# Redesigning a nanobody against a response regulator receiver domain

The target is a response regulator receiver domain-containing protein from Acidobacteriaceae.

Target sequence: MKQRVLIVDDDRLVADTLSLVFRLNGFDSEARYSAADGLNLARSFAPTLLLTDVTMPGESGLDLADAVAREMPDCKLMMLTAYESNTPHVEKHTARTRRPIRMLYKPVRPEELIREVHELLLA

Starting nanobody, numbered sequentially along the chain: QVKLQQSGGGLVQPGGSLRLSCAASESISYVVAMGWYRQAPGNQRELVATIGVTGVTNYADSVKGRFTISRDNAKNTVYLQMNNLEPGDTAVYYCNLKLLSESFGTEEYWGQGTQVTVSS

The two are predicted to dock like this:
């Protein structure tokens, strides 16, 4: 069975492109463009990995990660961000919640992204 | 600018085999996937096979078990081995390269096309 990757990013081009990268490299993948829509889909899609941007209008990627972790505790969590300034916020959240979240930074090569995802899913 | 040079193809009897090649003019860092598409007269271009940057392959149902896509990274080349060819495989075959662009979209490049004809 293919692993299921849910992509959430308020930039539709980014979300749709990342979903295509995963689909062409052995994953089932869906894209959504807000935390609310991402969580709604997650309940039926049952992702094995959530890949979300940290900063989004409305609820953040951290808010989404919390909700997914509560409802789908086996789902792995990853964030992809253009901003290293988000690292302290995610680390503080991780220390408080004790849930691991893998951080990657834009730009990223497709091969590197897929490799990091495989490593996380095997961990 | 990346160019895709195709080779192979031709006329073959049913049950025969052909091997297509597609070489990229340079090594490319942001590859998402390479693949083969085909188009018969009067039809839309359809996917035949893809190989992702990590080597994962995908095939159209009509060619599974008969066609094999493979890649040689050192030569920047993708191959399509076509076995047990049928008249329905007659089409122009196109190599495709998908890249991740700077704007985080996709860019596509296409080879020039090569005719494969399966006929008695």
């Amino acid at each position: 069975m293919k692993q299921r990757v849910l992509i959430v990013d308020d930039d539709r081009l980014v979300a749709d492109t990342l979903s295509l990268v995963f689909r062409l490299n052995g994953f089932d993948s869906e894209a959504r463009y807000s935390a609310a829509d991402g969580l709604n889909l997650a309940r039926s899609f049952a992702p094995t990995l959530l890949l979300t941007d940290v900063t989004m209008p409305g609820e953040s990627g951290l808010d989404l990660a919390d909700a997914v972790a509560r409802e789908m505790p086996d789902c792995k969590l990853m964030m992809l961000t253009a901003y290293e300034s988000n690292t302290p916020h995610v680390e503080k959240h991780t220390a408080r919640t004790r849930r691991p979240i893998r951080m990657l930074y834009k730009p990223v090569r497709p091969e590197e992204l897929i490799r990091e995802v495989h490593e996380l899913l095997l961990a | 600018q990346v160019k895709l040079q195709q080779s192979g193809g031709g006329l073959v009897q049913p049950g025969g085999s052909l091997r297509l090649s597609c070489a990229a003019s340079e090594s490319i860092s942001y590859v998402v996937a390479m693949g083969w598409y085909r188009q018969a007269p009067g039809n839309q271009r359809e996917l035949v096979a893809t190989i992702g940057v990590t080597g994962v392959t995908n095939y159209a149902d009509s060619v599974k078990g008969r066609f094999t896509i493979s890649r040689d990274n050192a030569k920047n080349t993708v191959y399509l081995q076509m076995n047990n060819l049928e008249p329905g495989d007659t089409a122009v075959y196109y190599c495709n390269l998908k890249l991740l662009s700077e704007s985080f979209g996709t860019e596509e490049y296409w080879g020039q096309g090569t005719q494969v004809t399966v006929s008695s």

Every structure, gain, loss and tie described here is computed rather than measured.

## 1. T54W and T106S

The binder's Thr54, in CDR2, hydrogen-bonds to target Asn25 and rests against Ile114. Its Thr106, in CDR3, only grazes target Thr17 and Leu20. Following T54W and T106S, the nanobody is predicted to bind much more weakly than the starting design, which remains the baseline.

No reliable bound structure emerges. Tryptophan may be too bulky for the space beside Asn25, although the two replacements cannot be judged separately.

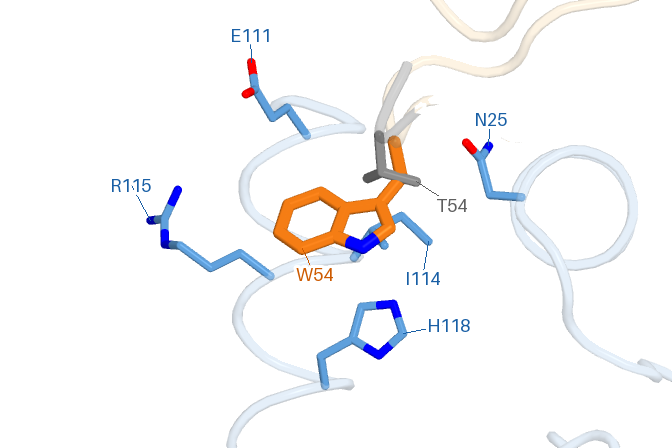
T54W, with the old side chain in gray, the new one in orange, and target residues including Asn25 and Ile114 in blue. The close-ups each come from a single predicted structure, whose polar contacts are dashed; the discussion ignores those that don't recur across predictions.

## 2. T54N and G105R

Thr54, the partner of target Asn25 and Ile114, now becomes asparagine. Gly105 in CDR3, which skims target Leu13 and Thr17, becomes arginine. In the prediction, this variant seems to bind less strongly than the baseline.

Arg105 leans on Leu13, but Asn54 only brushes Asn25, Ile114 and His118, and the binder's Val53 loses target Pro110. A polar amide is plausibly a poor partner for Ile114, though arginine may share the blame.

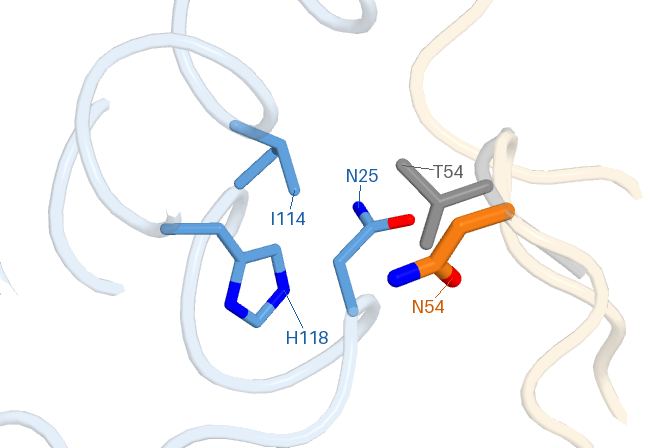
T54N beside target Asn25, Ile114 and His118.

## 3. G52H and T106N

Gly52 in CDR2 lightly contacts target Leu24 and Asn25, as the binder's Thr106 does Thr17 and Leu20. Carrying G52H and T106N, the nanobody is expected to be a far weaker binder than the baseline.

Its position on the target becomes uncertain. Glycine has no side chain, so a histidine ring here could keep CDR2 from approaching Asn25. The effect of T106N is not isolated.

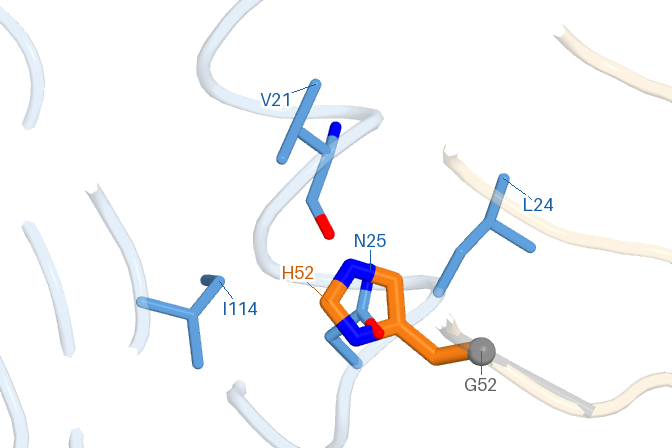
G52H laid onto the earlier design's pose, with target Val21, Leu24, Asn25 and Ile114.

## 4. I28V and V32M

Both replacements lie in CDR1. Ile28 has no lasting target contact, while Val32 sits against target Val21 and Pro110 and makes a backbone hydrogen bond to Asn25. The computed verdict on I28V with V32M is an improvement, and both enter the baseline.

Met32 keeps that bond and Val21, trading Pro110 for Thr17, Leu20 and Leu24. The binder's Thr54 loses its hydrogen bonds to Asn25. Wider coverage of this largely hydrophobic helix face probably outweighs that loss, though I28V could also help by shaping the loop.

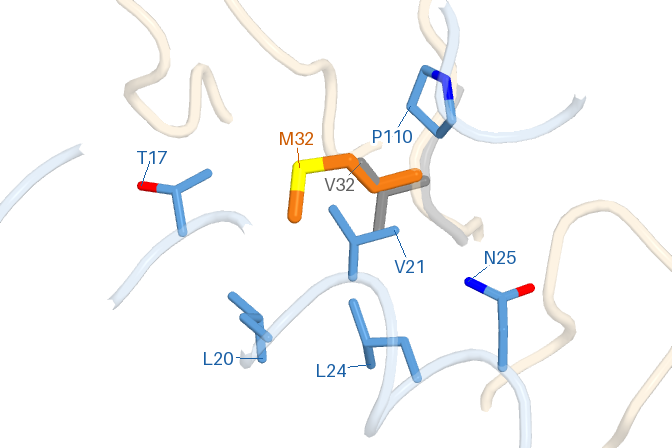
V32M among target Thr17, Leu20, Val21, Leu24, Asn25 and Pro110.

## 5. Y30L and F104L

Tyr30 in CDR1 lies across target Val108, Arg109 and Pro110. Phe104 in CDR3 nestles among target Val14, Leu18, Leu80 and Lys106, with a backbone hydrogen bond to Thr17. By the model's reckoning, the variant with leucine at both positions is a far weaker binder than the baseline.

The complex cannot be modelled with confidence. Leucine is still hydrophobic, which suggests that at least one site needs the size or flat shape of a ring.

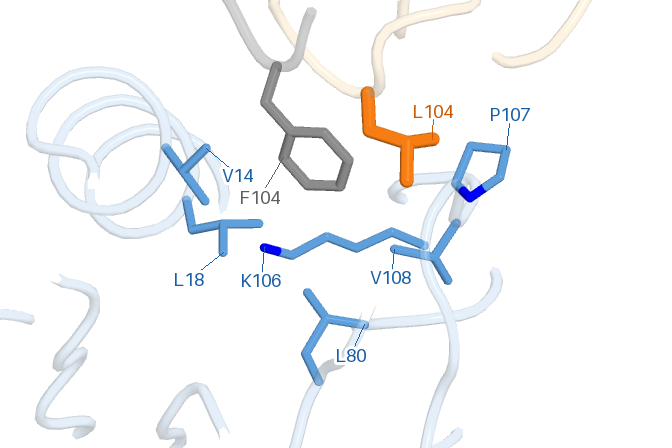
F104L superimposed on the earlier design's pose, with target residues including Val14, Leu18, Leu80 and Lys106.

## 6. V53Q

Val53 in CDR2 contacts target Glu111 and forms a backbone hydrogen bond with Asn25. The V53Q replacement sharply reduces predicted affinity.

There is no dependable pose to inspect, but the loss belongs to this replacement alone. Compact, branched valine likely seats the loop between two target helices better than long, polar glutamine can.

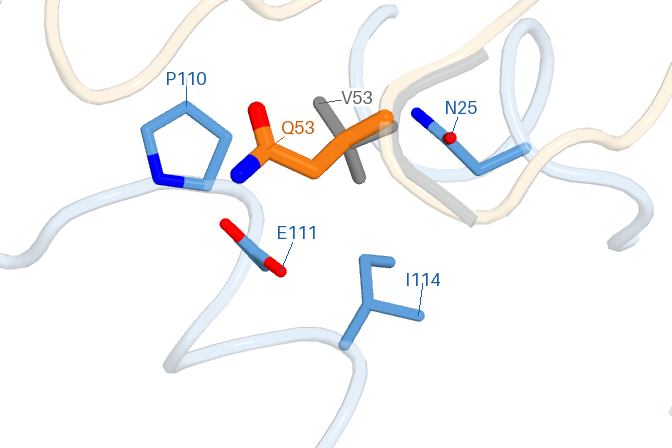
V53Q laid onto the earlier design's pose, near target Asn25, Pro110, Glu111 and Ile114.

## 7. M32V and F104S

The binder's Met32, which spans the target helix from Thr17 to Asn25, reverts to valine. Its Phe104, surrounded by target Val14, Leu18, Leu80 and Lys106, becomes serine. Following these replacements, modelled binding is much weaker than the baseline's.

Ser104 keeps Val14 and the backbone bond to Thr17 but loses the ring's other partners. Val32 retains only Val21 and its Asn25 bond, while the binder's Val56 picks up target Gly26. Both backbone bonds survive, so lost hydrophobic packing is the likely cause.

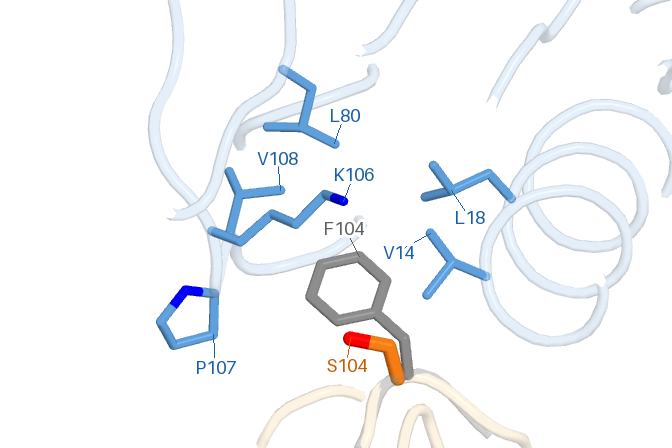
F104S with target residues including Val14, Leu18, Leu80 and Lys106.

## 8. M32S and G52T

Met32 in CDR1 covers target Thr17, Leu20, Val21 and Leu24, and Gly52 in CDR2 just reaches Leu24 and Asn25. The variant with M32S and G52T appears, by computation, to bind far less strongly than the baseline.

No convincing arrangement of the two proteins is found. Serine is probably too small and polar for that helix face, and threonine may crowd the space glycine leaves open. Either could suffice.

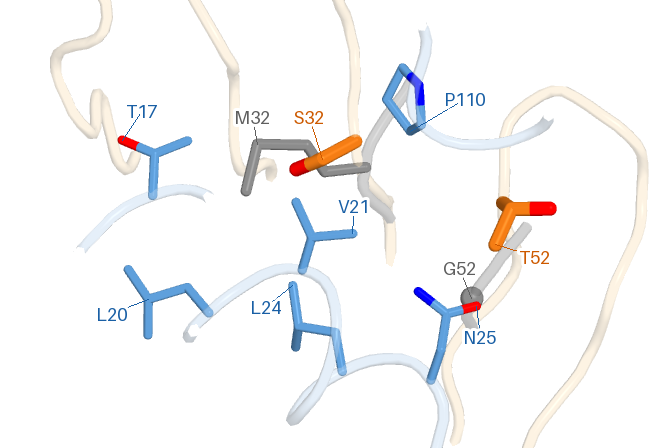
M32S and G52T with target residues including Leu20, Val21, Leu24 and Asn25.

## 9. M32I and G52D

Here the binder's Met32, lying along the same helix, becomes isoleucine, and its Gly52, next to target Leu24 and Asn25, becomes aspartate. Carrying this pair, the nanobody is predicted to be a much weaker binder than the baseline.

The binding geometry is again unresolved. Isoleucine preserves hydrophobic character, so suspicion falls more on aspartate, which adds both bulk and charge beside Leu24.

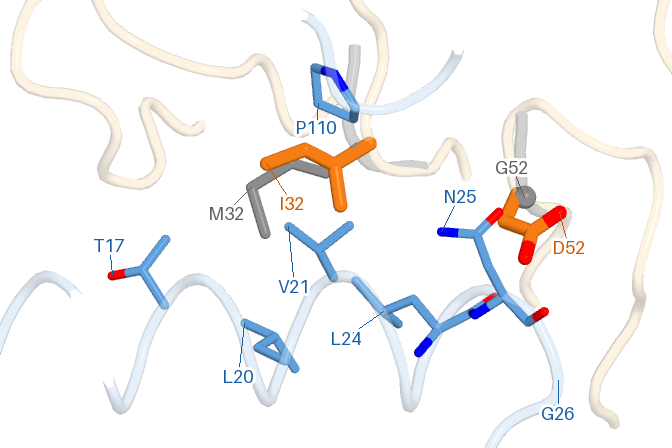
M32I and G52D overlaid on the earlier design's pose, with target residues including Val21, Leu24, Asn25 and Gly26.

## 10. T54M and E108D

In the baseline, Thr54 of CDR2 rests on target Ile114 without its original hydrogen bonds. Glu108 of CDR3 has no consistent target partner. In sum, T54M with E108D is a predicted improvement, and both are carried forward.

Met54 still meets Ile114, and the binder's Val53 now joins it there, while Met32 gives up target Thr17. Asp108 makes no steady contact. Flexible, nonpolar methionine may suit Ile114 better than polar asparagine or rigid tryptophan, but an indirect benefit from E108D cannot be excluded.

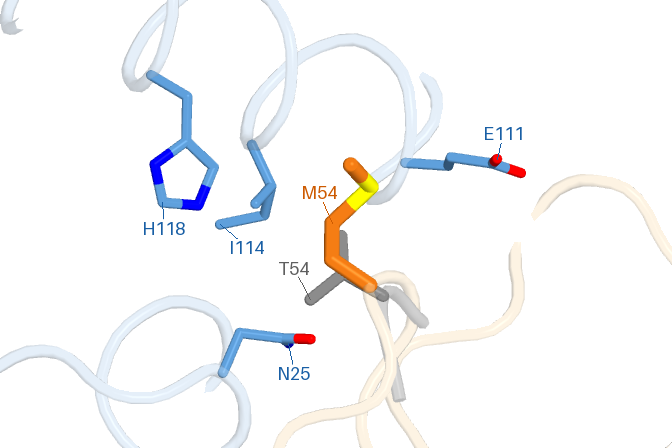
T54M beside target Asn25, Glu111, Ile114 and His118.

## 11. V31M and K98Y

Val31 in CDR1 grazes target Pro110 and Glu111, and Lys98 in CDR3 lies against target Leu24. As the model sees it, the variant with V31M and K98Y is a far weaker binder than the baseline.

Tyr98 reaches both Leu20 and Leu24, Met31 only brushes Pro110, and the binder's Tyr30 loses target Val108. These modest shifts do not explain so large a drop.

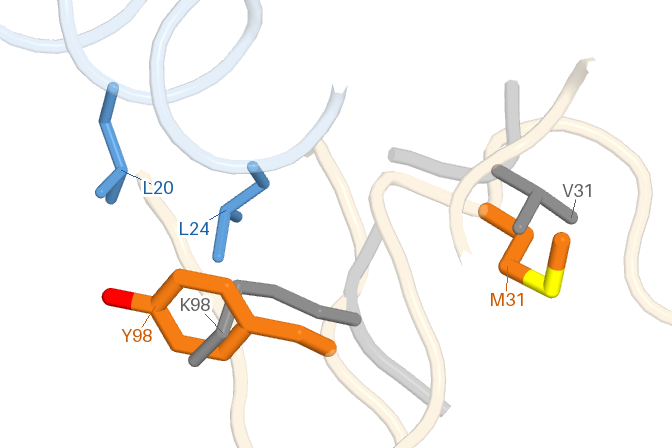
K98Y and V31M, with target Leu20 and Leu24.

## 12. V53S and L100F

Val53 in CDR2 contacts target Glu111 and Ile114 alongside its backbone bond to Asn25. Leu100 in CDR3 sits on target Pro110. Together, V53S and L100F greatly reduce computed affinity.

No trustworthy complex results. Serine would remove nonpolar surface next to Ile114, echoing the polar V53Q, while phenylalanine might overfill the space by Pro110. Their shares of the loss are unknown.

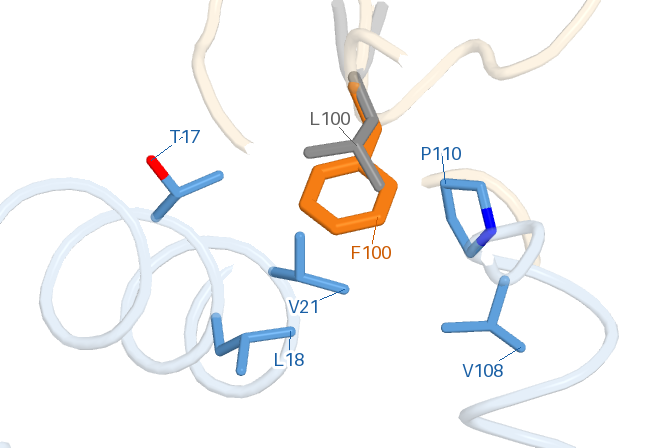
L100F among target Thr17, Leu18, Val21, Val108 and Pro110.

## 13. S103D

Ser103 in CDR3 makes only glancing contact with target Leu13. Following S103D, the nanobody is expected to bind about as strongly as before, and the baseline keeps serine.

Asp103 is just as peripheral, so its charge probably stays in water. The binder's Tyr30 loses target Val108 here too, suggesting that this contact alone is not decisive.

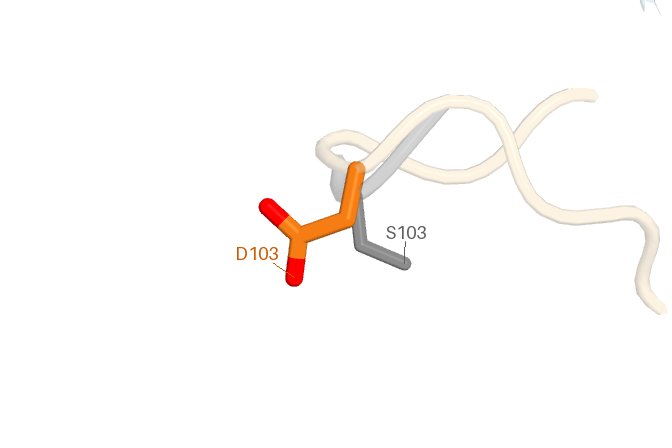
S103D, with no target residue close enough to be drawn.

## 14. Y30Q and V53H

Tyr30 in CDR1 covers target Val108, Arg109 and Pro110, while Val53 in CDR2 engages Asn25, Glu111 and Ile114. The modelling suggests that the variant with Y30Q and V53H binds far less strongly than the baseline.

Gln30 keeps only a faint hold on tyrosine's partners. His53 retains valine's contacts and also presses against Asn25 and Pro110, and the binder's Phe104 gains target Val108. Losing the tyrosine ring may outweigh these additions, or histidine may fit poorly despite touching more.

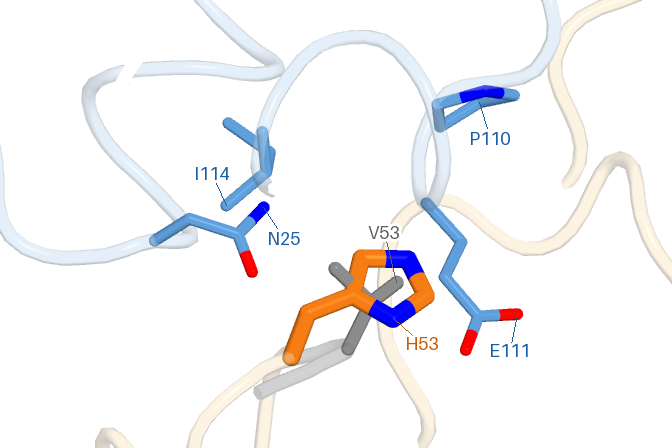
V53H beside target Asn25, Pro110, Glu111 and Ile114.

## 15. M32I

Met32 in CDR1 contacts target Leu20, Val21 and Leu24, with its backbone bond to Asn25. Carrying M32I alone, the nanobody is predicted to be a stronger binder than the baseline, and the replacement is kept.

Ile32 exchanges Leu20 for Pro110 and preserves the rest. Branched like valine but longer, it seems to bridge the two helices, combining valine's Pro110 contact with methionine's reach to Leu24. This also points to G52D as the problem in variant 9, although the baseline has since changed.

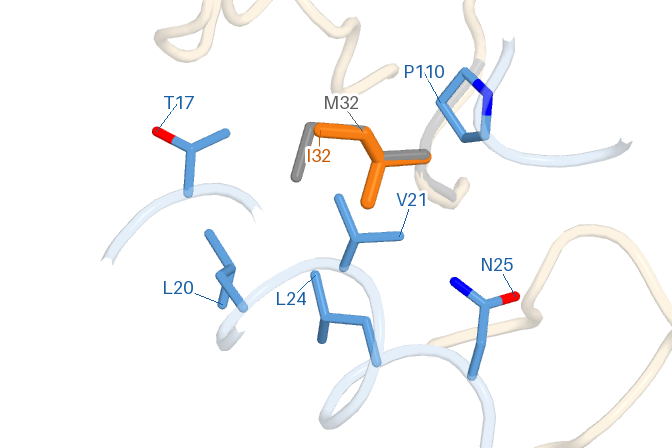
M32I among target Thr17, Leu20, Val21, Leu24, Asn25 and Pro110.

## What this target wants from a binder

The best design is variant 15, which carries I28V, V32I, T54M and E108D relative to the start. It has a confidently modelled interface and is predicted to bind far better than the starting nanobody.

Final sequence: QVKLQQSGGGLVQPGGSLRLSCAASESVSYVIAMGWYRQAPGNQRELVATIGVMGVTNYADSVKGRFTISRDNAKNTVYLQMNNLEPGDTAVYYCNLKLLSESFGTEDYWGQGTQVTVSS

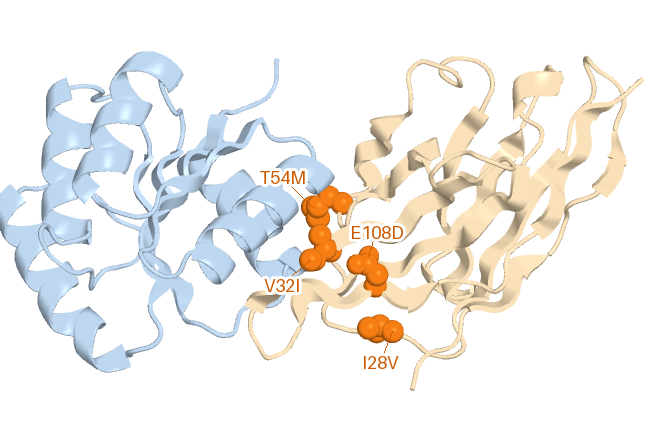
The whole final complex, with the target in pale blue, the binder in pale orange, and side chains that differ from the start as orange spheres.

The predictions favor well-fitted hydrophobic side chains around backbone hydrogen bonds, which link binder positions 32 and 53 to target Asn25, and position 104 to target Thr17. Isoleucine does best at binder position 32, spanning target Val21, Leu24 and Pro110. Valine at 53 and probably methionine at 54 suit target Ile114.

They also favor keeping the binder's aromatic rings, with Tyr30 over target Val108 to Pro110, and Phe104 among target Val14, Thr17, Leu18 and Lys106, although neither is replaced on its own. Supporting contacts come from the binder's Ala33 and Lys98 on target Leu24, its Val56 on Asn25, and its Leu100 on Pro110.

On this computed evidence, avoid polar residues at binder position 53. Paired replacements also argue against adding a side chain at Gly52, shrinking 30, 32 or 104, placing tryptophan or asparagine at 54, and enlarging 31, 98 or 100. Peripheral position 103 tolerates aspartate without benefit.